The target was trans-3-hydroxy-L-proline dehydratase (LhpH) from Colwellia psychrerythraea. The site, bound in the models by a nanobody (VHH), was a patch of strands, loops and helices drawn mostly from the enzyme's N-terminal region. All structures and effects on binding described here were computed, and none was tested by experiment.

Target sequence: MTKNIAQAAVKFEQWQPKIEQESYLTINSLECHTGGEPLRIITSGFPVLKGNTILAKANDCKQNYDQLRRALMFEPRGHADMYGAIITDAERDDSHFGAVFIHNEGYSSMCGHAVIALTKTAVESGVVARTGDVTQVVIDVPCGQIYAMAYSHNNVVKHVSFQCVPSFVYAKDQQVEVDGIGMVQFDIAYGGAFYAYVQASSLGLSLVPEQQEKLIAYGRKIKQAIIPQFEINHPTTAELSFLYGVIFIDDSPNQDVHSRNVCIFADGELDRSPTGSGVSGRIALHHAKQQIVLNETITIESILASSFSVRAIETVCFAGFDAVIPEVTGDAYVCGKGQWFINAEDPLKYGFLLR

Starting nanobody: QVQLVESGGGLVQAGGSLRLSCAASEYDFTNYAMAWFRRAPGKEREFVAAISFTGKKTYYADSVKGRFTISRDHAKNTVSLQMNSLRPEDTAVYYCAIKYFVGMDSTPDQYEHWGQGTRVTVSA

Co-folded model of the target and the binder:
Amino acid sequence: MTKNIAQAAVKFEQWQPKIEQESYLTINSLECHTGGEPLRIITSGFPVLKGNTILAKANDCKQNYDQLRRALMFEPRGHADMYGAIITDAERDDSHFGAVFIHNEGYSSMCGHAVIALTKTAVESGVVARTGDVTQVVIDVPCGQIYAMAYSHNNVVKHVSFQCVPSFVYAKDQQVEVDGIGMVQFDIAYGGAFYAYVQASSLGLSLVPEQQEKLIAYGRKIKQAIIPQFEINHPTTAELSFLYGVIFIDDSPNQDVHSRNVCIFADGELDRSPTGSGVSGRIALHHAKQQIVLNETITIESILASSFSVRAIETVCFAGFDAVIPEVTGDAYVCGKGQWFINAEDPLKYGFLLR
Amino acid sequence: QVQLVESGGGLVQAGGSLRLSCAASEYDFTNYAMAWFRRAPGKEREFVAAISFTGKKTYYADSVKGRFTISRDHAKNTVSLQMNSLRPEDTAVYYCAIKYFVGMDSTPDQYEHWGQGTRVTVSA
């Protein structure tokens, strides 16, 4: 009965929105993951964002199109902890393109897993022409300009390295009383976003999938306790002046890697990857604490045991901070293409989350 | 950035015809409606015509209905306005505008991107 199934399946596949009703928006995407963290790359159908900077474009999206972010990030088109990128014009003449990062809770200033996926797919799709086995891709993101290198073998991008923005320690050896947890020790560092770094063992936490609910709950409480007590000021850009998340650090059961990171960002989203901007801030901390030297590579795992490698490649002075330039290395996989319909008559058109 | 460039304006006698065209930047405008507005001296911008994002529905102000025809070409990102049986009261600067999402809106405040305008003068 293969013939009958093929005829029926073809008819289902041929379904199209009824254009005479003019109730359907159509948005297309390329579906990726980096180390388990999803990236929905919006390829067509999204509004053209206004603004001369990526931050201005993100603000335009937030002010005028946030319902579309929800439609693409929430159920049923997305899921809890969903992540996406909107491709934009470059802000700078020497960048290839720009990206606005979206997720369940809003917008982010930097997203390392997204940079890795965007770099791979930009080279493999011809957005950036190959220049050999190593191709440079330059992306404007809300926190600055990102230089990425795509490493190919047989025309497949196998690894991506990227240089993050100047990354620095903001505050060391801080503490805060957290209701229901107690006194929490932390450092604050910037690697494209500001994070609070907390030793998981000091709170009786294990960085394993089975503890994801507890990790999320603790991350939320710690973030909310820090925010009113600590002023976060980005030295050049006021819109970046916020604590994005909490990163729990612990030893890894894998003896071949340095350690493990679990990032709880925004309002309780869990990064399945080691968090690119998080490991960037972390390498700045390690360098400032004299725990690593320039060009010393460490490998950091996620909660899923996927990994990024990171090193500090040079030191710079950034607006009065002693900063480093991190290089993060990882790989992404294309896992699908999407065509999404948002029907104006659908009472659930802008999505929902049940977690 | 999005740019809209109108063309086809000029001086014409009453009863004559003009065809306006608007070229939009090379972005994806699949989910955009396109419209023409006009502004006579000393007046506010007023709605003239709109065409839906699919091109299947058109809308006209009562003052131009039956005389003007709006059309679009998705592949070229253009919208056109064929203006027939022109009257002196059609004298205005004509603006191309686009908005994201379904539906027509006759108010200027709902349109996101605007052209610079092209002048149409209809002599008595």
């Amino acid at each position: 009965m293969t013939k009958n199934i093929a005829q029926a399946a073809v008819k289902f596949e041929q379904w199209q929105p009824k254009i005479e009703q003019e109730s359907y928006l159509t948005i297309n995407s390329l579906e990726c993951h980096t180390g388990g963290e999803p990236l929905r790359i919006i390829t067509s159908g999204f509004p053209v964002l206004k603004g001369n900077t990526i931050l201005a474009k993100a603000n335009d999206c937030k002010q005028n199109y946030d319902q579309l972010r929800r439609a693409l990030m929430f159920e049923p088109r997305g899921h809890a902890d969903m992540y996406g990128a909107i491709i934009t014009d470059a802000e700078r003449d020497d960048s290839h393109f720009g990206a606005v990062f979206i997720h369940n809770e809003g917008y982010s200033s930097m997203c390392g897993h997204a940079v890795i996926a965007l770099t791979k797919t930009a080279v493999e799709s011809g957005v950036v022409a190959r220049t050999g086995d190593v191709t440079q891709v330059v992306i404007d993101v809300p926190c600055g300009q990102i230089y990425a290198m795509a490493y190919s073998h047989n025309n497949v991008v196998k690894h991506v390295s990227f240089q993050c923005v100047p990354s620095f320690v903001y505050a060391k050896d801080q503490q805060v009383e957290v209701d229901g947890i107690g006194m929490v020790q932390f450092d604050i560092a910037y690697g494209g976003a500001f994070y609070a770094y907390v030793q998981a063992s000091s709170l009786g936490l294990s960085l394993v999938p089975e503890q994801q609910e507890k990790l999320i709950a603790y991350g939320r409480k710690i973030k909310q306790a820090i925010i009113p007590q600590f002023e976060i000021n980005h030295p050049t850009t006021a819109e970046l002046s916020f604590l994005y998340g909490v990163i729990f650090i612990d030893d890894s059961p894998n003896q071949d890697v340095h350690s493990r990171n679990v990032c709880i960002f925004a309002d309780g989203e869990l990064d399945r990857s080691p968090t690119g901007s998080g490991v960037s801030g972390r390498i700045a901390l390690h360098h400032a604490k004299q725990q690593i030297v320039l060009n010393e590579t460490i490998t950091i795992e996620s909660i899923l045991a996927s990994s990024f490698s990171v090193r500090a490649i040079e030191t710079v002075c950034f607006a009065g901070f002693d900063a480093v330039i991190p290089e993060v290395t990882g790989d992404a996989y294309v896992c699908g293409k999407g065509q999404w319909f948002i029907n104006a008559e659908d009472p659930l058109k802008y999505g929902f989350l049940l977690r | 950035q999005v740019q809209l460039v109108e063309s086809g304006g000029g001086l014409v006698q009453a009863g004559g015809s003009l065809r306006l065209s608007c070229a939009a930047s090379e972005y994806d405008f699949t989910n955009y409606a396109m419209a023409w507005f006009r502004r006579a001296p000393g007046k506010e911008r007023e709605f003239v015509a709109a065409i839906s994002f699919t091109g299947k529905k058109t809308y006209y102000a009562d003052s131009v209905k039956g005389r003007f025809t709006i059309s679009r070409d998705h592949a070229k990102n253009t919208v056109s306005l064929q203006m027939n049986s022109l009257r002196p009261e059609d004298t205005a600067v004509y603006y191309c505008a686009i908005k994201y999402f379904v539906g027509m809106d006759s108010t200027p405040d709902q349109y996101e991107h605007w052209g610079q305008g092209t002048r149409v003068t209809v002599s008595a």

Residues are numbered sequentially along each chain, not by an antibody scheme. In the starting model, CDR2 met target I19 and E22, while CDR1 lay along target L25, T26 and the G45 to V48 loop. From CDR3, Y100 rested among target L25, F46, P47, Y65 and L68. Each variant was made from, and compared with, the best design so far, called the working design.

The first variant carried E112N in CDR3, where the glutamate had hydrogen-bonded to target Y65 and, through its backbone, to target K50. It scored far below the starting design. The nanobody could no longer be placed reliably on the enzyme, possibly because a negative charge near K50 had been helping to position it.

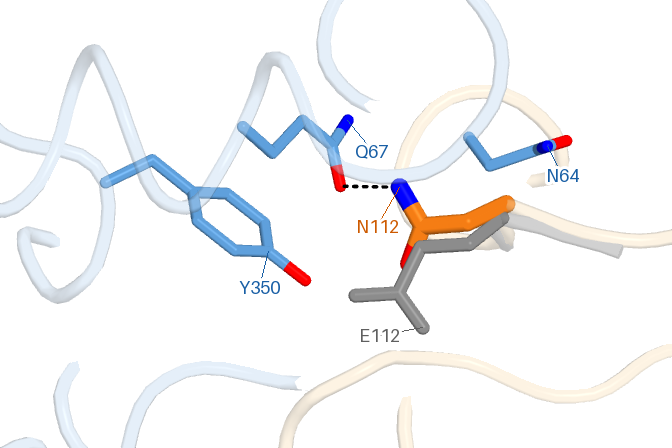
E112N, with the earlier binder overlaid on the new pose, the old side chain in gray, the new one in orange, and target N64, Q67 and Y350 in blue. Here and below, any dashes link polar atoms that lie close in one sampled model; the description keeps to bonds found in a majority of the models.

E112D shortened the same glutamate, the partner of target K50 and Y65, by one carbon. This mutation was expected to enhance affinity and entered the working design. D112 kept the backbone hydrogen bond to K50 but lost the bond to Y65, which therefore seemed dispensable. Aspartate and asparagine are nearly the same size, so their contrast suggested that charge mattered here, although the contacts did not explain why the shorter acid was preferred.

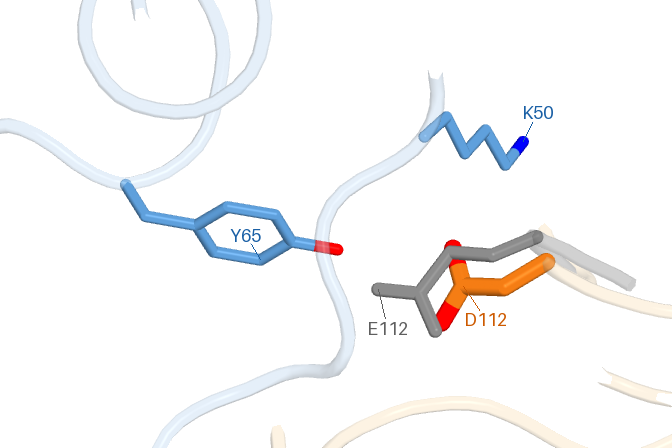
E112D beside target K50 and Y65.

N31Y and K57Y were made together. In CDR1, N31 had touched target L25 and hydrogen-bonded to the backbone of T26 and G45, while K57 in CDR2 had leaned on target E22. The pair scored far below the working design and gave no dependable binding geometry. A tyrosine would struggle to reproduce the close bonds of a small amide, but either mutation could have been responsible.

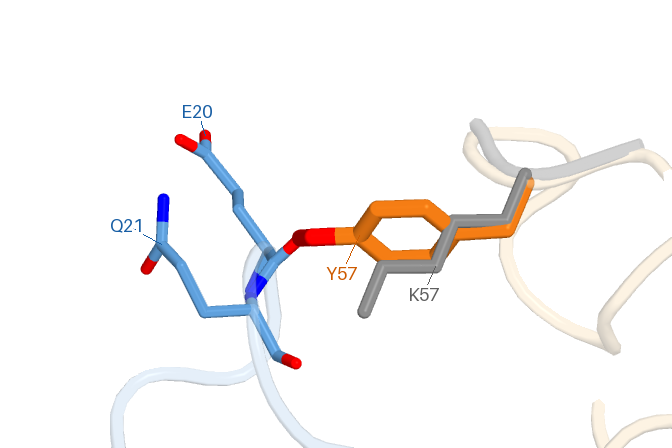
K57Y near target E20 and Q21, with the earlier binder overlaid on the new pose.

The next variant combined F53R in CDR2 with H113M in CDR3, replacing rings that had rested against target E22 and K50, respectively. It was expected to reduce affinity and was set aside. R53 contacted target Y24 and hydrogen-bonded to the backbone of Q21, E22 and Y24, while M113 lay against target V48. Elsewhere, binder Y27 traded its contacts with target D89 for a bond to the F46 backbone, and binder D28 lost its bond to target G45. The new bonds may not have repaid this disturbance of CDR1.

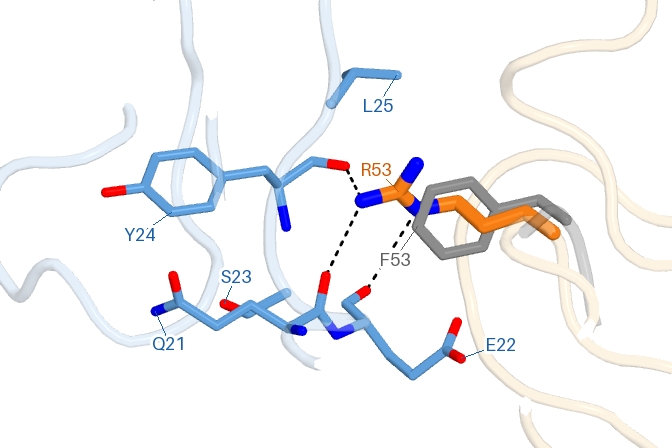
F53R beside target Q21 through L25.

D28Q, K56R and H113E altered all three CDRs. D28 had hydrogen-bonded to the backbone of target G45, K56 had touched target I19, and H113 had touched target K50. The variant scored far below the working design, and its placement was too uncertain to interpret. The bulkier arginine or the loss of the ring beside K50 might have contributed, but the effects could not be separated.

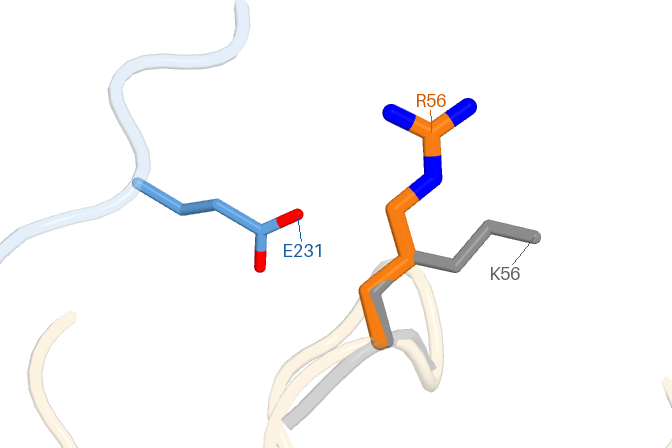
K56R near target E231, with the earlier binder overlaid on the new pose.

Another variant introduced three tyrosines, F53Y, V102Y and H113Y. F53 had lain against target E22 and H113 against target K50, whereas V102 in CDR3 had no consistent partner in the working design. The combination scored above that design, and all three mutations were carried forward. Y53 and Y113 preserved the old packing and added hydrogen bonds to the target backbone at Y24 and V48, respectively. Y102 made no lasting contact. Keeping the rings while adding polar bonds was a plausible reason for the gain, though no single mutation could be credited.

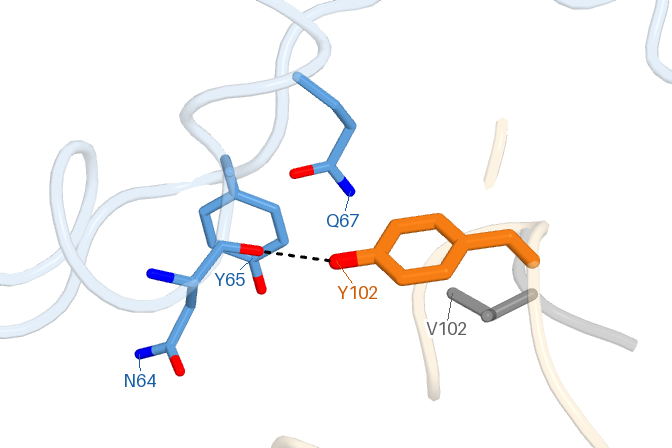
V102Y with target N64, Y65 and Q67.

F101L replaced a CDR3 phenylalanine that had rested on target L25. Predicted affinity was essentially unchanged, so the working design kept F101. Leucine still reached L25, and binder M104 gained contacts with target L25, I342 and A344, while binder Q1 lost a hydrogen bond to target N52. An aromatic ring at position 101 thus appeared unnecessary.

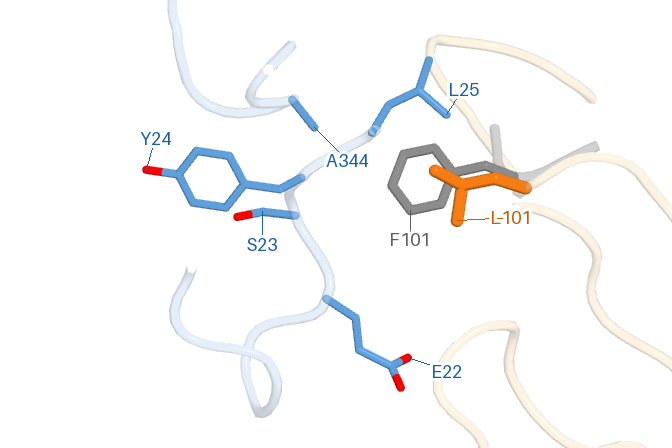
F101L with target E22 through L25 and A344.

Y32W was then paired with Y102V. Y32 in CDR1 had lain against target P47 and hydrogen-bonded to the V48 backbone, while Y102 had no regular partner. These mutations were expected to reduce affinity sharply, and no convincing complex emerged. Tryptophan is larger than tyrosine and lacks its hydroxyl, so it may have fitted this loop poorly, but the return to valine could also have mattered.

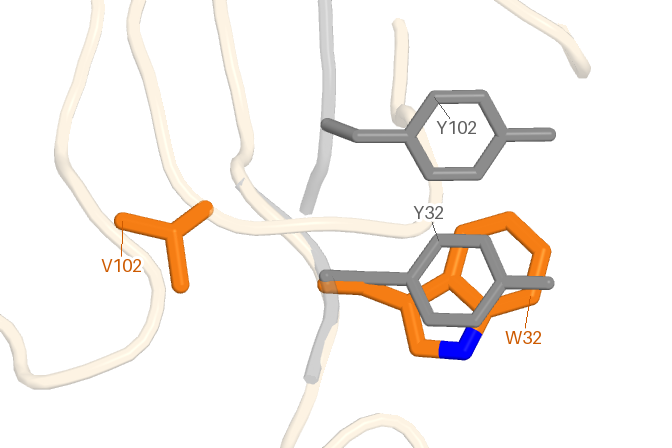
Y32W and Y102V, with the earlier binder overlaid on the new pose and no target residue close enough to draw.

Y102L changed only the CDR3 tyrosine that had no consistent target contact. It scored about level with the working design, and the tyrosine stayed. Leucine likewise found no stable partner, which probably explained the tolerance. Binder K57 gained a hydrogen bond to the backbone of target E20, while binder Q1 lost its bond to target N52.

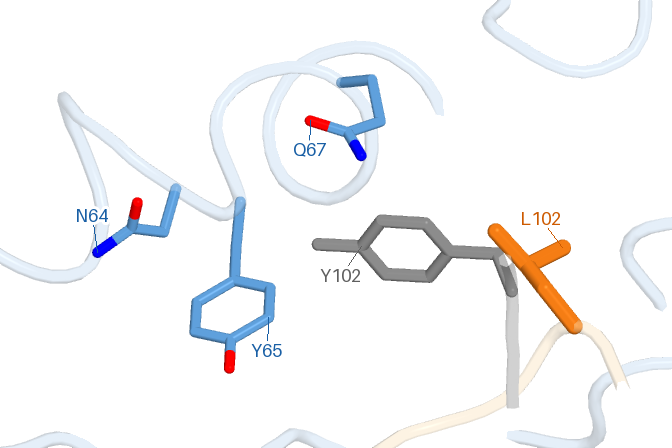
Y102L with target N64, Y65 and Q67.

N31H and Y102V together replaced the asparagine that had contacted target L25, T26 and G45, and the still unengaged tyrosine. This variant scored far below the working design, with no trustworthy pose. The histidine ring may have been unable to match asparagine's bonding geometry. Because Y102V was also present in the Y32W variant, however, it remained a possible cause of both losses.

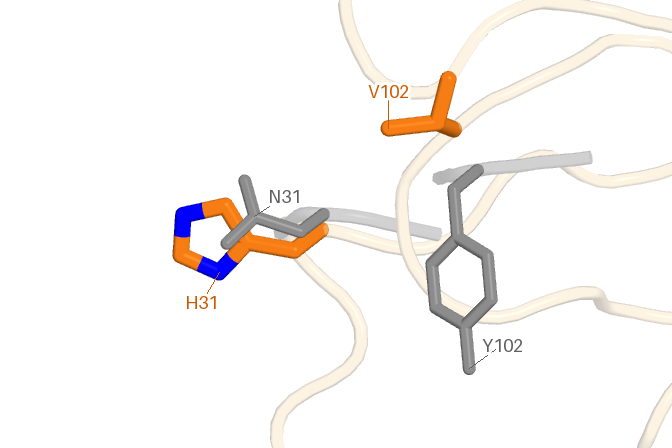
N31H and Y102V, with the earlier binder overlaid on the new pose and no target residue close enough to draw.

F101G removed the side chain that had rested on target L25. It was expected to enhance affinity and joined the working design. G101 only grazed L25, but binder Y53 now packed against that leucine, and the backbone of binder K57 hydrogen-bonded to target E22. The bond from binder Q1 to target N52 was lost. Since leucine at 101 had made little difference, the benefit may have come from the space or backbone freedom that glycine offered its neighbors.

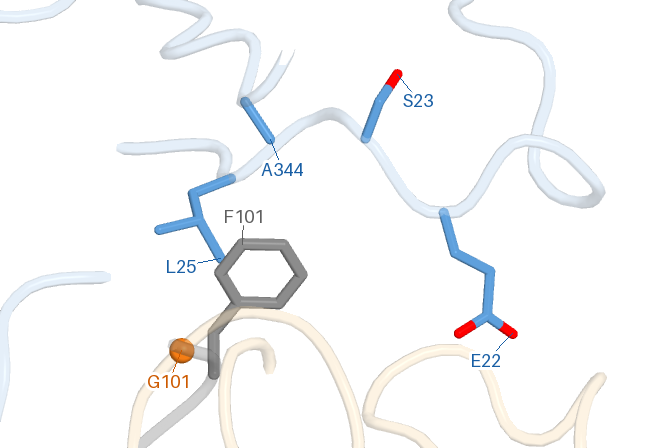
F101G with target E22, S23, L25 and A344.

D28S exchanged the CDR1 aspartate that had hydrogen-bonded to the backbone of target G45. The variant scored about the same as the working design and was not adopted. S28 merely brushed target S44, G45 and V48. The backbone of binder K56 gained a bond to target E22, and binder Y100 lost contact with target L25. The aspartate's bond seemed either minor or readily compensated.

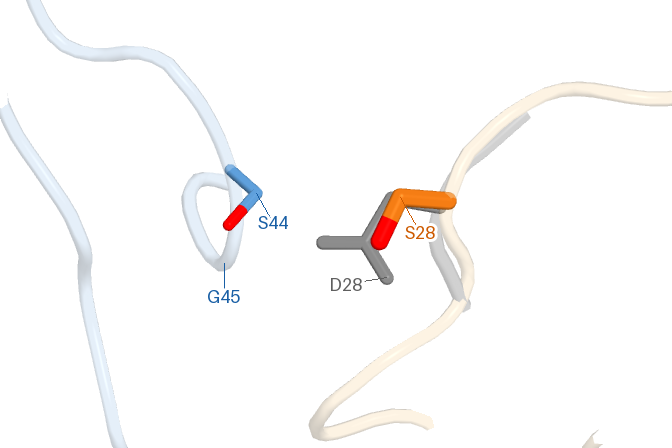
D28S beside target S44 and G45.

N31F, made alone, replaced the amide that had touched target L25 and bonded to the backbone of T26 and G45. It was expected to reduce affinity greatly, and the model gave no reliable placement. Phenylalanine is bulkier, and its side chain cannot form those hydrogen bonds. Every variant with a ring at position 31 had fared similarly, suggesting a tight space suited to a small polar residue.

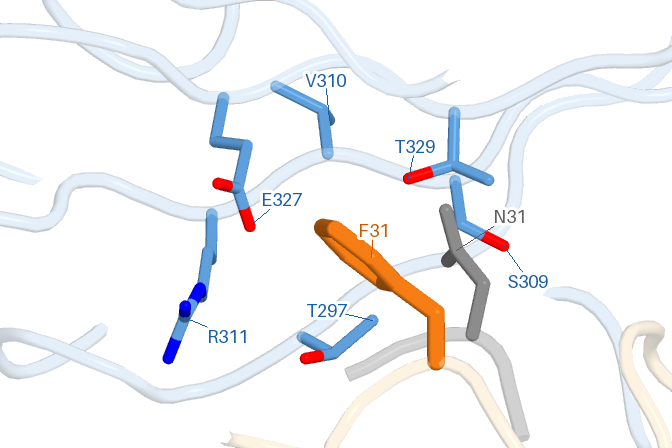
N31F with target T297, S309, V310, R311, E327 and T329, and the earlier binder overlaid on the new pose.

K56R was combined with Y102W. K56 had touched target I19. Y102, in the working design that now carried G101, had packed against target S23, Y24, L25 and A344 and hydrogen-bonded to the backbone of I342 and A344. The pair scored far below that design and left the binding geometry unresolved. Tryptophan might have disrupted the tyrosine's fit, but K56R had also appeared in an earlier large loss, and neither mutation was tested alone.

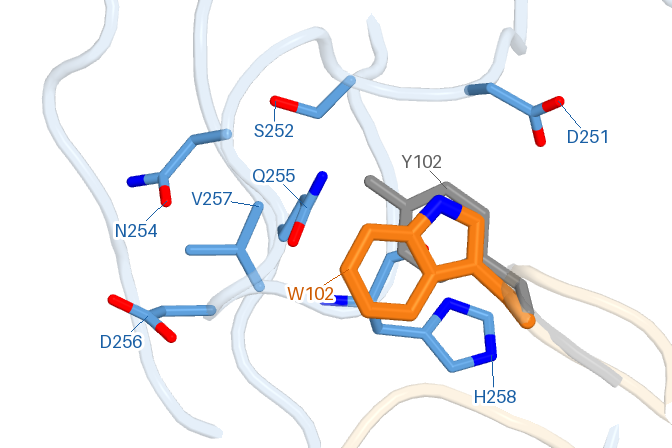
Y102W with target D251, S252 and N254 through H258, and the earlier binder overlaid on the new pose.

The best design overall carried F53Y, F101G, V102Y, E112D and H113Y. It scored far above the starting nanobody, and its interface was predicted with confidence.

Final nanobody: QVQLVESGGGLVQAGGSLRLSCAASEYDFTNYAMAWFRRAPGKEREFVAAISYTGKKTYYADSVKGRFTISRDHAKNTVSLQMNSLRPEDTAVYYCAIKYGYGMDSTPDQYDYWGQGTRVTVSA

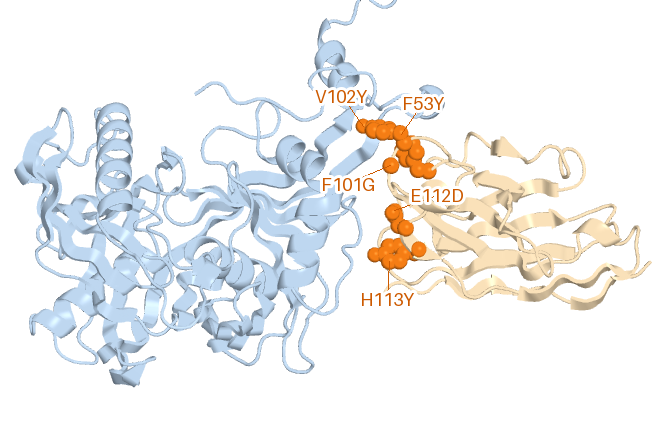
The final complex, with the target in pale blue, the binder in pale orange, and side chains that differ from the start as orange spheres.

Taken together, the predictions favored a binder that combined aromatic packing with hydrogen bonds to the target's exposed backbone. Tyrosine did both at binder position 53 near target Y24, at 32, 100 and 113 along the target's G45 to K50 loop, and at 102 between target L25 and A344. The last of these fits appeared with glycine at 101, which was preferred over phenylalanine or leucine. Binder S52, T54 and K57 held target E22, and binder Y27 met target D89, although their roles, like that of Y100, were inferred from modeled contacts.

The predictions also favored a small amide at binder position 31 and an acid, preferably aspartate, at 112, while tolerating serine at 28. They argued most directly against phenylalanine at 31 and asparagine at 112. Other rings at 31, tryptophan at 32 or 102, arginine at 53 or 56, tyrosine at 57, a return to valine at 102, and nonaromatic residues at 113 were disfavored only in combinations, so the case for avoiding each was less certain.